The target is a bacterial four helix bundle protein.

Target sequence: MTTEKFEFEDLLVWEKAVDFADLVLDKMERLDTTRKHYRIVEQMEAACTSIAMNIAEGKGRHFDKEYLQFLYYARGSMYETITLLKIINRRRWIQDHDYYLIRSQALDIGRMLNALIRAIRKRVPKK

Starting nanobody (VHH), numbered sequentially rather than by an antibody scheme: EVQLVESGGGVVQPGGSLRLSCVASRINYRLKRMAWYRQTPGNQRDWLATITRSGVTWYADSVKGRFTVSRDNAKNTVYLQMNSLRPEDTALYYCRDLLEDYWGQGTLVTVSS

The two are predicted to dock like this:
């Protein structure tokens, strides 16, 4: 019944970021185009997977300042993902309802990530 | 080809509840990443909720707190529990396989006093 987990696996934002990356990867495999776009696909794969990876790495750090820095990296990877998604949508390589689904999940993760960033900032010692 | 089959729609008064079900037409097709949508006449289908195979869920703001998506993997079934229903929830409700892009034909929910 109980499954032992690493500490970061209890973070809802991490679980959602993993699921988000899986959705994006699946949609990248199914792009509506007549040719392969290896470079854009590789950039998207790197960006979307980095969100969860940075959250996990930050949680594993001893100091809250380090944790915070990795949360900023995760947010940056989200922005890169959304930028690539916008480009792909303008090319009409994905359907509009998939674009809005992905964007909606990204916004939800972004709100959770910003809330976590605010919480950790409060814990960082002042001088 | 897999068909998704929704059920559980009906007529209910405002404030009422309904539970929708979604199954696959083929016994050996395992439901994976699934979503619920709804559609009113003349409009696009609106996304409501998503559930992954492992049970991670996502909700549209319009239904957070009122609707709950769930699954029973032993029965290969995905559910949408709809509480505190309002007249604006009247629509045709669809389930969708997000990976293979399969849709059902929908089940009608009518909320009226």
């Amino acid at each position: 019944m109980t499954t032992e987990k690493f500490e970061f696996e209890d973070l809802l934002v991490w679980e959602k970021a993993v699921d988000f990356a899986d959705l994006v990867l699946d949609k990248m495999e199914r792009l509506d185009t007549t040719r392969k776009h290896y470079r854009i696909v590789e950039q998207m794969e790197a960006a979307c997977t980095s969100i969860a990876m940075n959250i996990a790495e930050g949680k594993g750090r001893h100091f809250d300042k380090e944790y915070l820095q990795f949360l900023y990296y995760a947010r940056g990877s989200m922005y890169e993902t959304i930028t690539l998604l916008k480009i792909i949508n303008r090319r009409r390589w994905i359907q509009d309802h998939d674009y809005y689904l992905i964007r909606s999940q990204a916004l939800d993760i972004g709100r959770m990530l910003n809330a976590l960033i605010r919480a950790i900032r409060k814990r960082v010692p002042k001088k | 080809e897999v068909q998704l089959v929704e059920s559980g729609g009906g007529v209910v008064q405002p404030g009422g509840s309904l539970r929708l079900s979604c199954v696959a037409s083929r016994i050996n097709y395992r439901l994976k990443r699934m979503a619920w949508y709804r559609q009113t006449p003349g409009n696009q289908r609106d996304w409501l909720a998503t559930i992954t195979r492992s049970g991670v869920t996502w909700y549209a703001d319009s239904v957070k707190g009122r609707f709950t998506v769930s699954r029973d993997n032993a029965k290969n079934t995905v559910y949408l529990q709809m509480n505190s229903l309002r007249p604006e929830d009247t629509a045709l409700y669809y389930c969708r396989d997000l990976l293979e892009d399969y849709w059902g034909q929908g089940t009608l929910v009518t909320v009226s006093s």

All structures and changes in binding described here are computed predictions, not measurements.

## Variant 1: R33P/W58F/E100D

Carrying R33P/W58F/E100D, the nanobody is predicted to bind more weakly than the starting design. The mutations remove a positive charge from CDR1, shrink an aromatic side chain in CDR2 and shorten an acidic one in CDR3. Neither design can be placed reliably on the target, so contacts cannot explain the result.

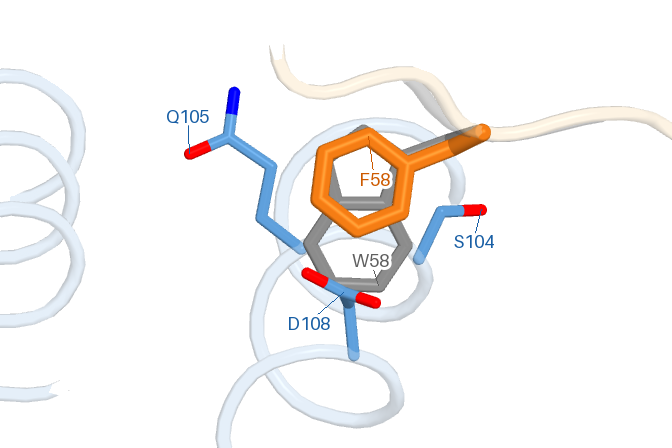
W58F near target S104, Q105 and D108, with the old binder laid onto the new pose, the old side chain gray, the new one orange and target residues blue. Throughout, dashed lines are the polar contacts of just the one model drawn; the text follows the consensus of the predictions, so the two can differ.

## Variant 2: D101I

With D101I in place, the binder is predicted to underperform the starting design. A CDR3 carboxylate becomes a branched hydrophobic group, but the binding mode remains uncertain and the cause is unclear.

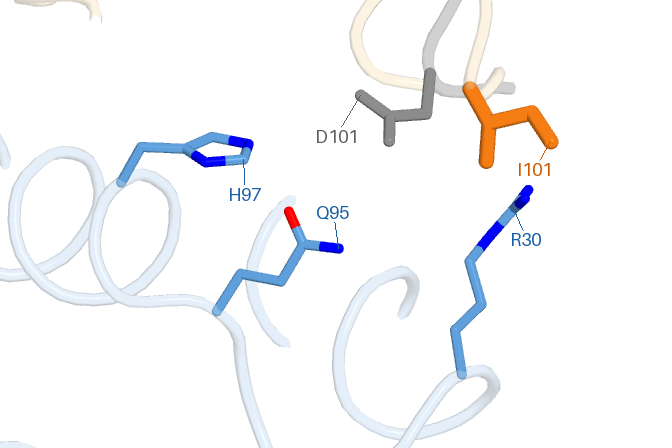
D101I with target R30, Q95 and H97.

## Variant 3: W58H

The binder is altered by W58H, and its predicted grip is looser than that of the starting design. No dependable contacts are available, although this single mutation suggests that the large indole suits the position better than a small, polar ring.

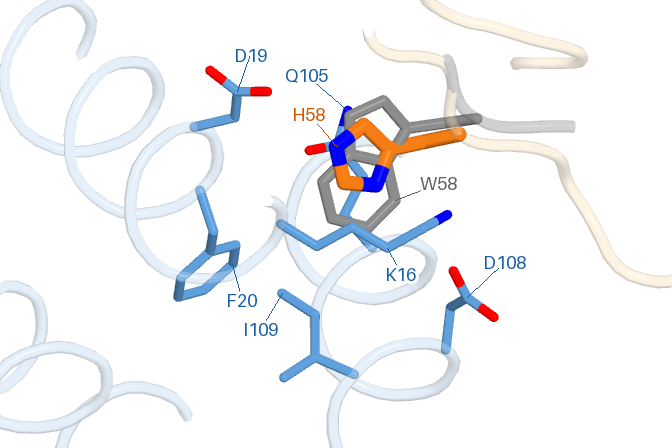
W58H with target K16, D19, F20, Q105, D108 and I109.

## Variant 4: T52R/L98H/L99R

Carrying T52R/L98H/L99R, the nanobody is expected to be a weaker binder than the starting design. CDR2 gains a positive charge, and adjacent CDR3 leucines become polar or charged. Without a settled pose, the loss cannot be traced to any one mutation.

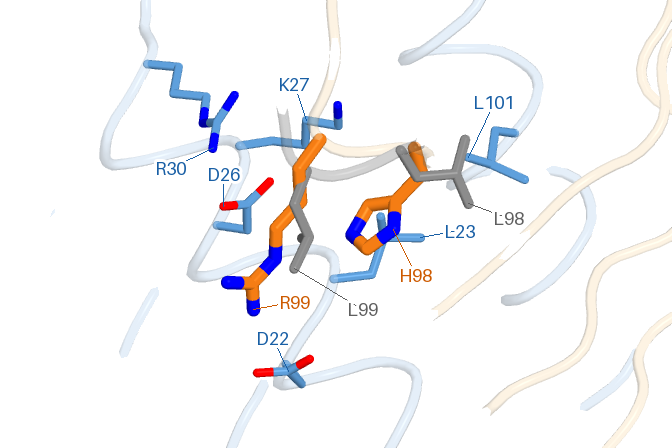
L98H and L99R with target D22, L23, D26, K27, R30 and L101.

## Variant 5: V56I

With V56I in place, the binder is predicted to outperform the starting design, and it becomes the best design so far. The complex now has a well-defined pose, in which I56 of CDR2 rests against target E15 and K16. The added methyl group may improve packing against the aliphatic parts of these charged side chains.

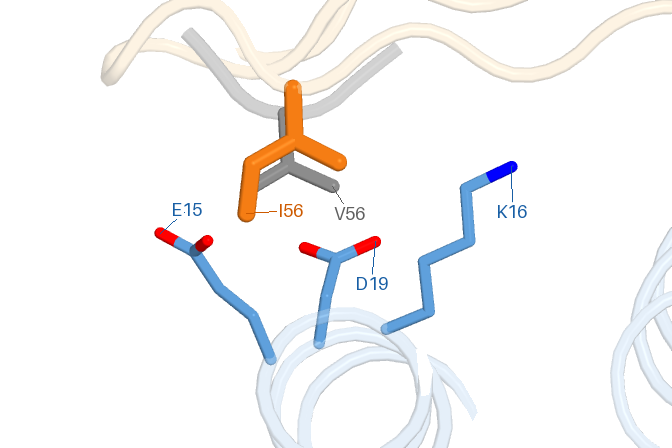
V56I with target E15, K16 and D19.

## Variant 6: R33H/S54R/R96Y

The mutations R33H/S54R/R96Y greatly tighten the predicted grip relative to the V56I design, and all are carried forward.

In CDR3, R96 forms a salt bridge with target D98 and a hydrogen bond to H97, but lies near the like charge of target K27. Y96 hydrogen-bonds to and packs against target H97 and D98, plausibly keeping the polar pairing without the repulsion. Binder framework residue Y37 also gains contacts with target H97 and L101.

In CDR1, H33 keeps the packing on target L23 and exchanges the arginine's bonds to target D19 and D22 for a hydrogen bond to D26. In CDR2, R54 grazes target D19, whereas S54 has no steady partner. Binder I56 loses target E15, and W58 loses its hydrogen bond to target D19. The individual contributions cannot be separated.

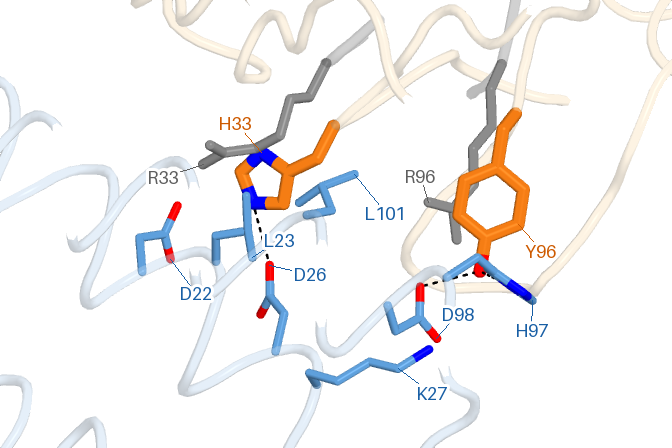
R96Y and R33H with target D22, L23, D26, K27, H97, D98 and L101.

## Variant 7: T50V/R53Y

Carrying T50V/R53Y, the nanobody is predicted to bind far more weakly than the best design so far. In CDR2, T50 hydrogen-bonds to target Q105, whereas valine lacks the hydroxyl and leans on target L101. R53 forms salt bridges with target D22 and D26, while Y53 finds no lasting contact. Binder W58 also loses some packing. The missing polar interactions probably matter, though either mutation could dominate.

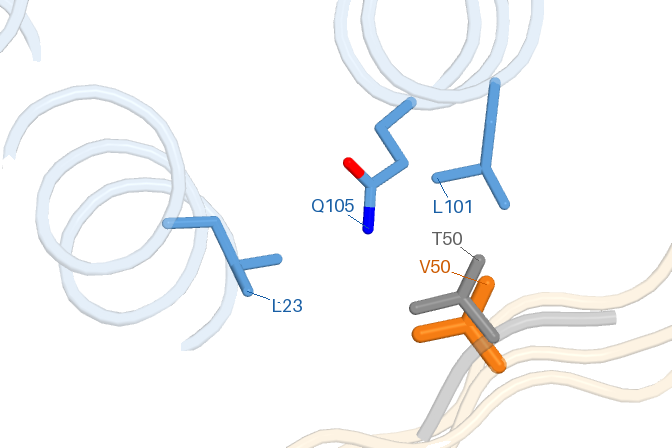
T50V with target L23, L101 and Q105.

## Variant 8: T50P/W58L/L99F

With T50P/W58L/L99F in place, predicted binding falls far below that of the best design so far. Before mutation, W58 packs among target K16, D19, F20, Q105, D108 and I109, and hydrogen-bonds to D108 and the Q105 backbone. Binder T50 bonds to target Q105, and L99 lies against target D26. The variant has no reliable pose. Leucine may underfill the tryptophan site, and proline may distort the backbone.

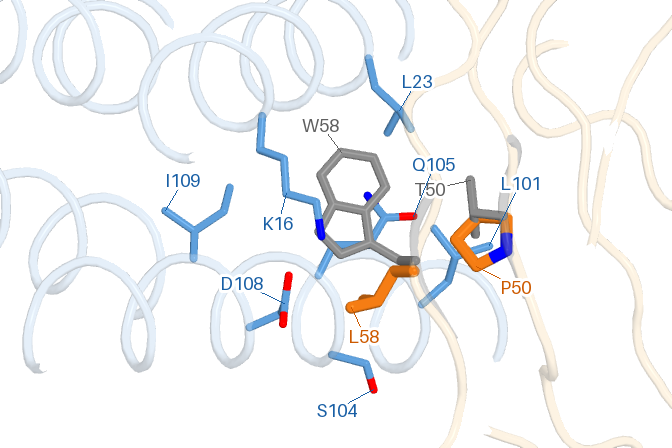
W58L and T50P, laid onto the earlier design's pose, with target K16, L23, L101, Q105, D108 and I109.

## Variant 9: Y96S

The binder is altered by Y96S, and its predicted grip is much looser than that of the best design so far. Removing the ring that engages target H97 and D98 is enough to leave the pose uncertain. Serine retains a hydroxyl, so the tyrosine's reach and packing surface appear to be what matters.

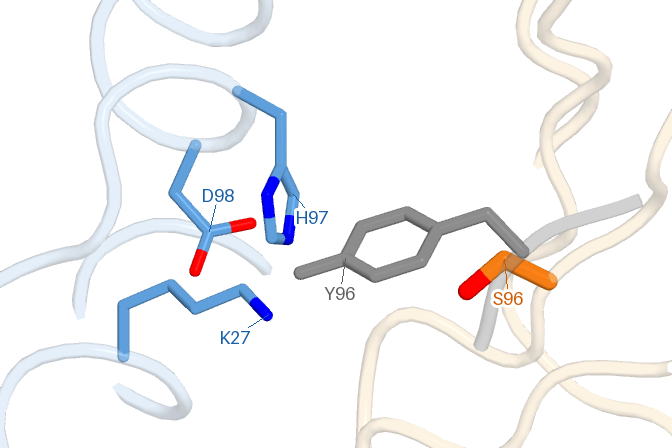
Y96S with target K27, H97 and D98.

## Variant 10: H33R/W58Y

Carrying H33R/W58Y, the nanobody is expected to bind far more weakly than the best design so far. Arginine returns in place of the histidine that contacts target L23 and D26, and the binder no longer docks convincingly. Tyrosine may cover the site between target F20 and I109 less well than tryptophan, but the reversion could also be responsible.

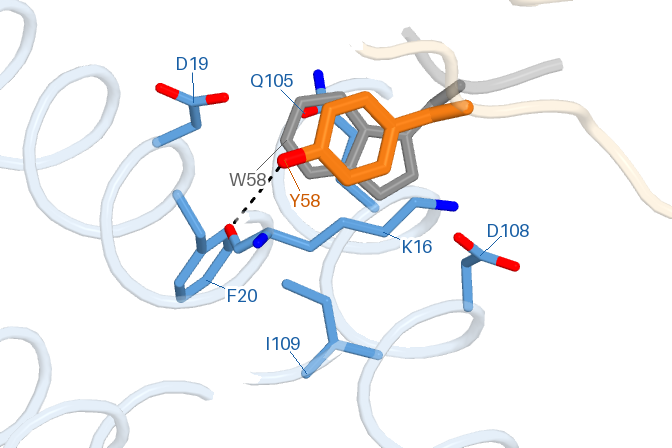
W58Y with target K16, D19, F20, Q105, D108 and I109.

## Variant 11: R53T/R54K/E100W

With R53T/R54K/E100W in place, the binder is predicted to underperform the best design so far by a wide margin. T53 loses the salt bridges to target D22 and D26, and W100 merely packs against target R30, where glutamate forms a salt bridge. K54, like the arginine, only brushes target D19. Lost charge pairing is the likeliest explanation.

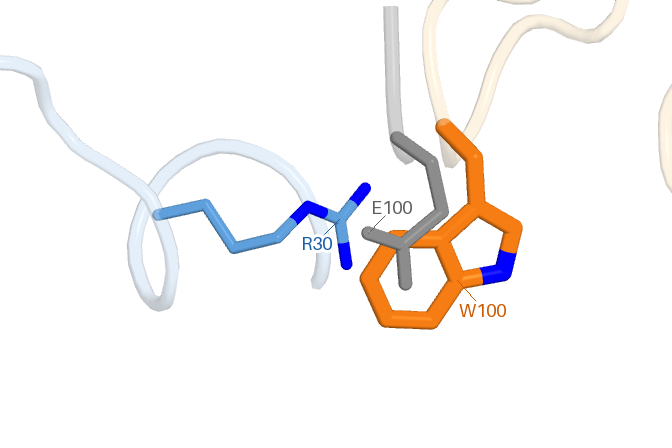
E100W with target R30.

## Variant 12: T52A/Y96D

The mutations T52A/Y96D sharply loosen the predicted grip relative to the best design so far, leaving no trustworthy pose. Alanine lacks the hydroxyl with which T52 can bond to target D19. Aspartate at binder position 96 removes the ring and would bring a negative charge toward target D98. Either change could contribute.

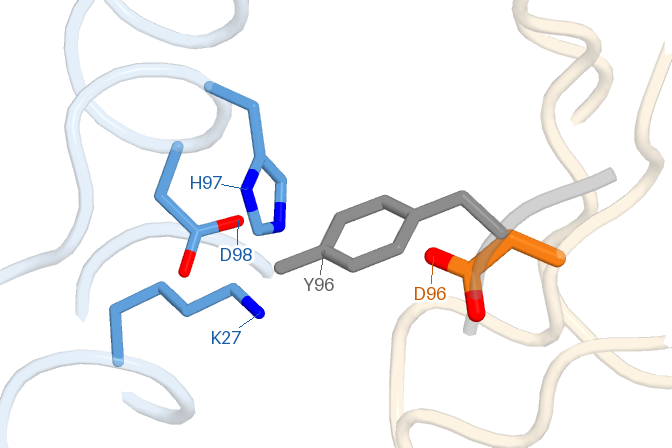
Y96D with target K27, H97 and D98.

## Variant 13: R53N/L99E

Carrying R53N/L99E, the nanobody is modelled as a far weaker binder than the best design so far. Its placement is uncertain, but the earlier contacts suggest an electrostatic cause. N53 cannot form salt bridges with target D22 and D26, and E99 introduces an acid where leucine rests on that same D26.

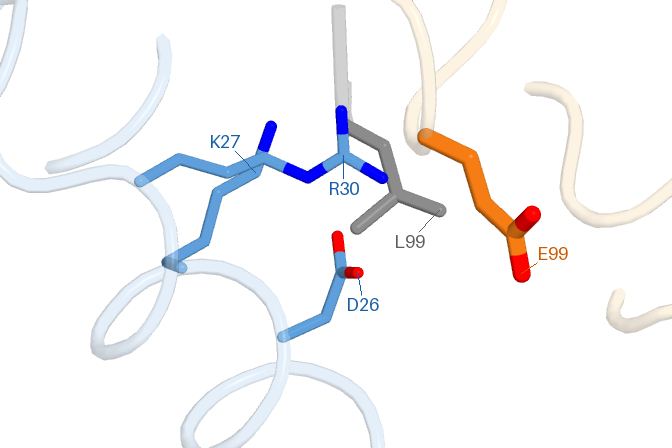
L99E with target D26, K27 and R30.

## Variant 14: R54T/L98F

With R54T/L98F in place, the binder is predicted to outperform the best design so far, and both mutations are kept. T54 turns a glancing contact with target D19 into a hydrogen bond. F98 retains the leucine's packing on target L23 and L101 and its backbone hydrogen bond to K27, and extends the packing to target K27, D98 and I102. The larger ring probably fills the space between the helices better, although T54 may share the credit. Binder W58 loses its bond to the target Q105 backbone, which therefore seems dispensable.

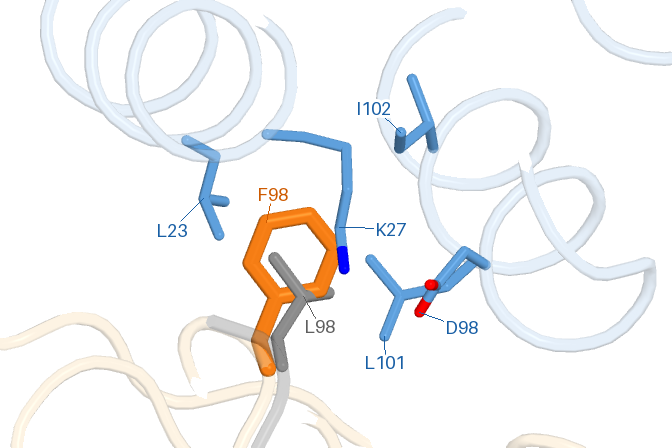
L98F with target L23, K27, D98, L101 and I102.

## Variant 15: H33Y/R53S/L99I

The binder is altered by H33Y/R53S/L99I, and its computed grip is far looser than that of the best design so far. H33 now hydrogen-bonds to target D22 and D26, whereas Y33 bonds only to D22. S53 gives up the salt bridges to the same acids. I99 preserves the leucine's contacts, so weaker engagement of this acidic patch is the more plausible cause, alongside contacts lost at binder T50, W58 and F98.

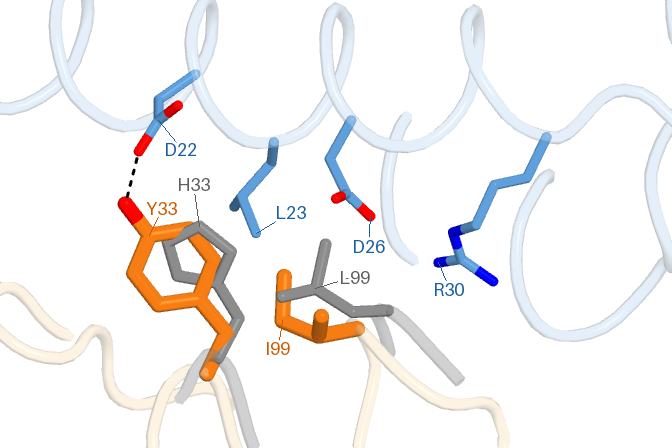
H33Y and L99I with target D22, L23, D26 and R30.

## Variant 16: I56F/L99P

Carrying I56F/L99P, the nanobody is predicted to bind far more weakly than the best design so far. F56 reaches beyond target K16 and D19 to L12 and E15. P99 keeps a backbone hydrogen bond to target R30 but no longer packs against D26, and binder K32 approaches the like charge of target R30. Proline may reshape CDR3 unfavorably, and the broader contact of F56 does not compensate.

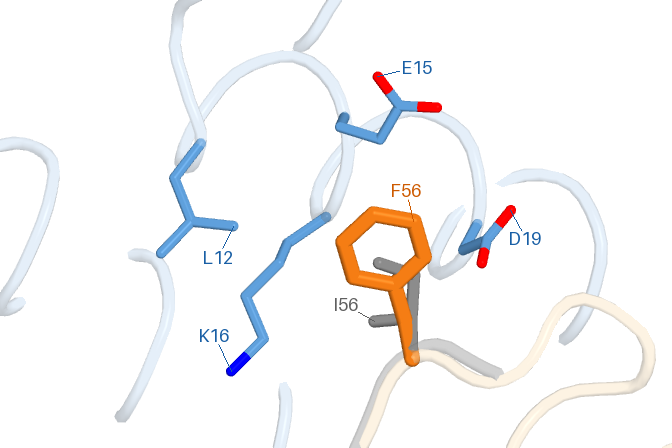
I56F with target L12, E15, K16 and D19.

## Variant 17: W58F/F98L

With W58F/F98L in place, the binder is expected to fall well short of the best design so far. F58 lacks the indole NH, and loses the hydrogen bond to target D108 along with packing on D19, F20 and L23. L98 gives up packing on target K27, D98 and I102, and binder H33 loses its bond to target D26. Both smaller side chains probably leave the interface underfilled.

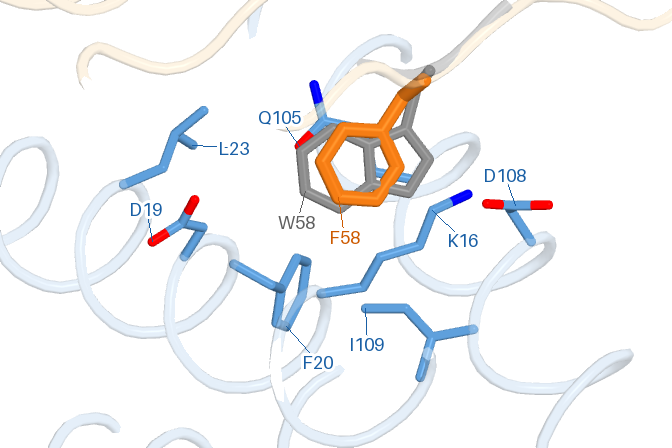
W58F with target K16, D19, F20, L23, Q105, D108 and I109.

## What the predictions favor

The best design overall is variant 14, which carries R33H/S54T/V56I/R96Y/L98F. It has a confidently modelled interface and is predicted to bind far more strongly than the starting nanobody.

Final sequence: EVQLVESGGGVVQPGGSLRLSCVASRINYRLKHMAWYRQTPGNQRDWLATITRTGITWYADSVKGRFTVSRDNAKNTVYLQMNSLRPEDTALYYCYDFLEDYWGQGTLVTVSS

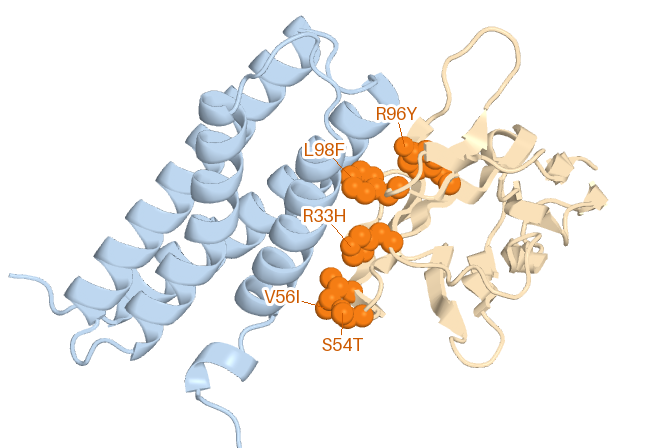
The whole final complex, with the target pale blue, the binder pale orange and side chains that differ from the start as orange spheres.

The predictions favor large aromatic side chains against the target's helices: tryptophan at binder position 58 near target F20, D108 and I109, tyrosine at 96 against target H97 and D98, and phenylalanine at 98 between target L23 and L101. Isoleucine at 56 adds packing on target K16 and D19, while framework Y37 and W47 cover target L101.

Around these, the predictions favor matched polar groups. Binder H33 and R53 meet the acidic target pair D22 and D26, and binder E100 pairs with target R30. Threonines at 50, 52 and 54 supply hydrogen bonds to target Q105 and D19. Single mutations support the choices at 56, 58 and 96 and the retention of binder D101, while the other preferences are inferred from combined mutations and modelled contacts.

The predictions disfavor shrinking the aromatic residues, removing the charge at binder position 53, and placing like charges together. Every variant that introduces a proline or replaces binder L99 also fares worse, though always alongside other mutations.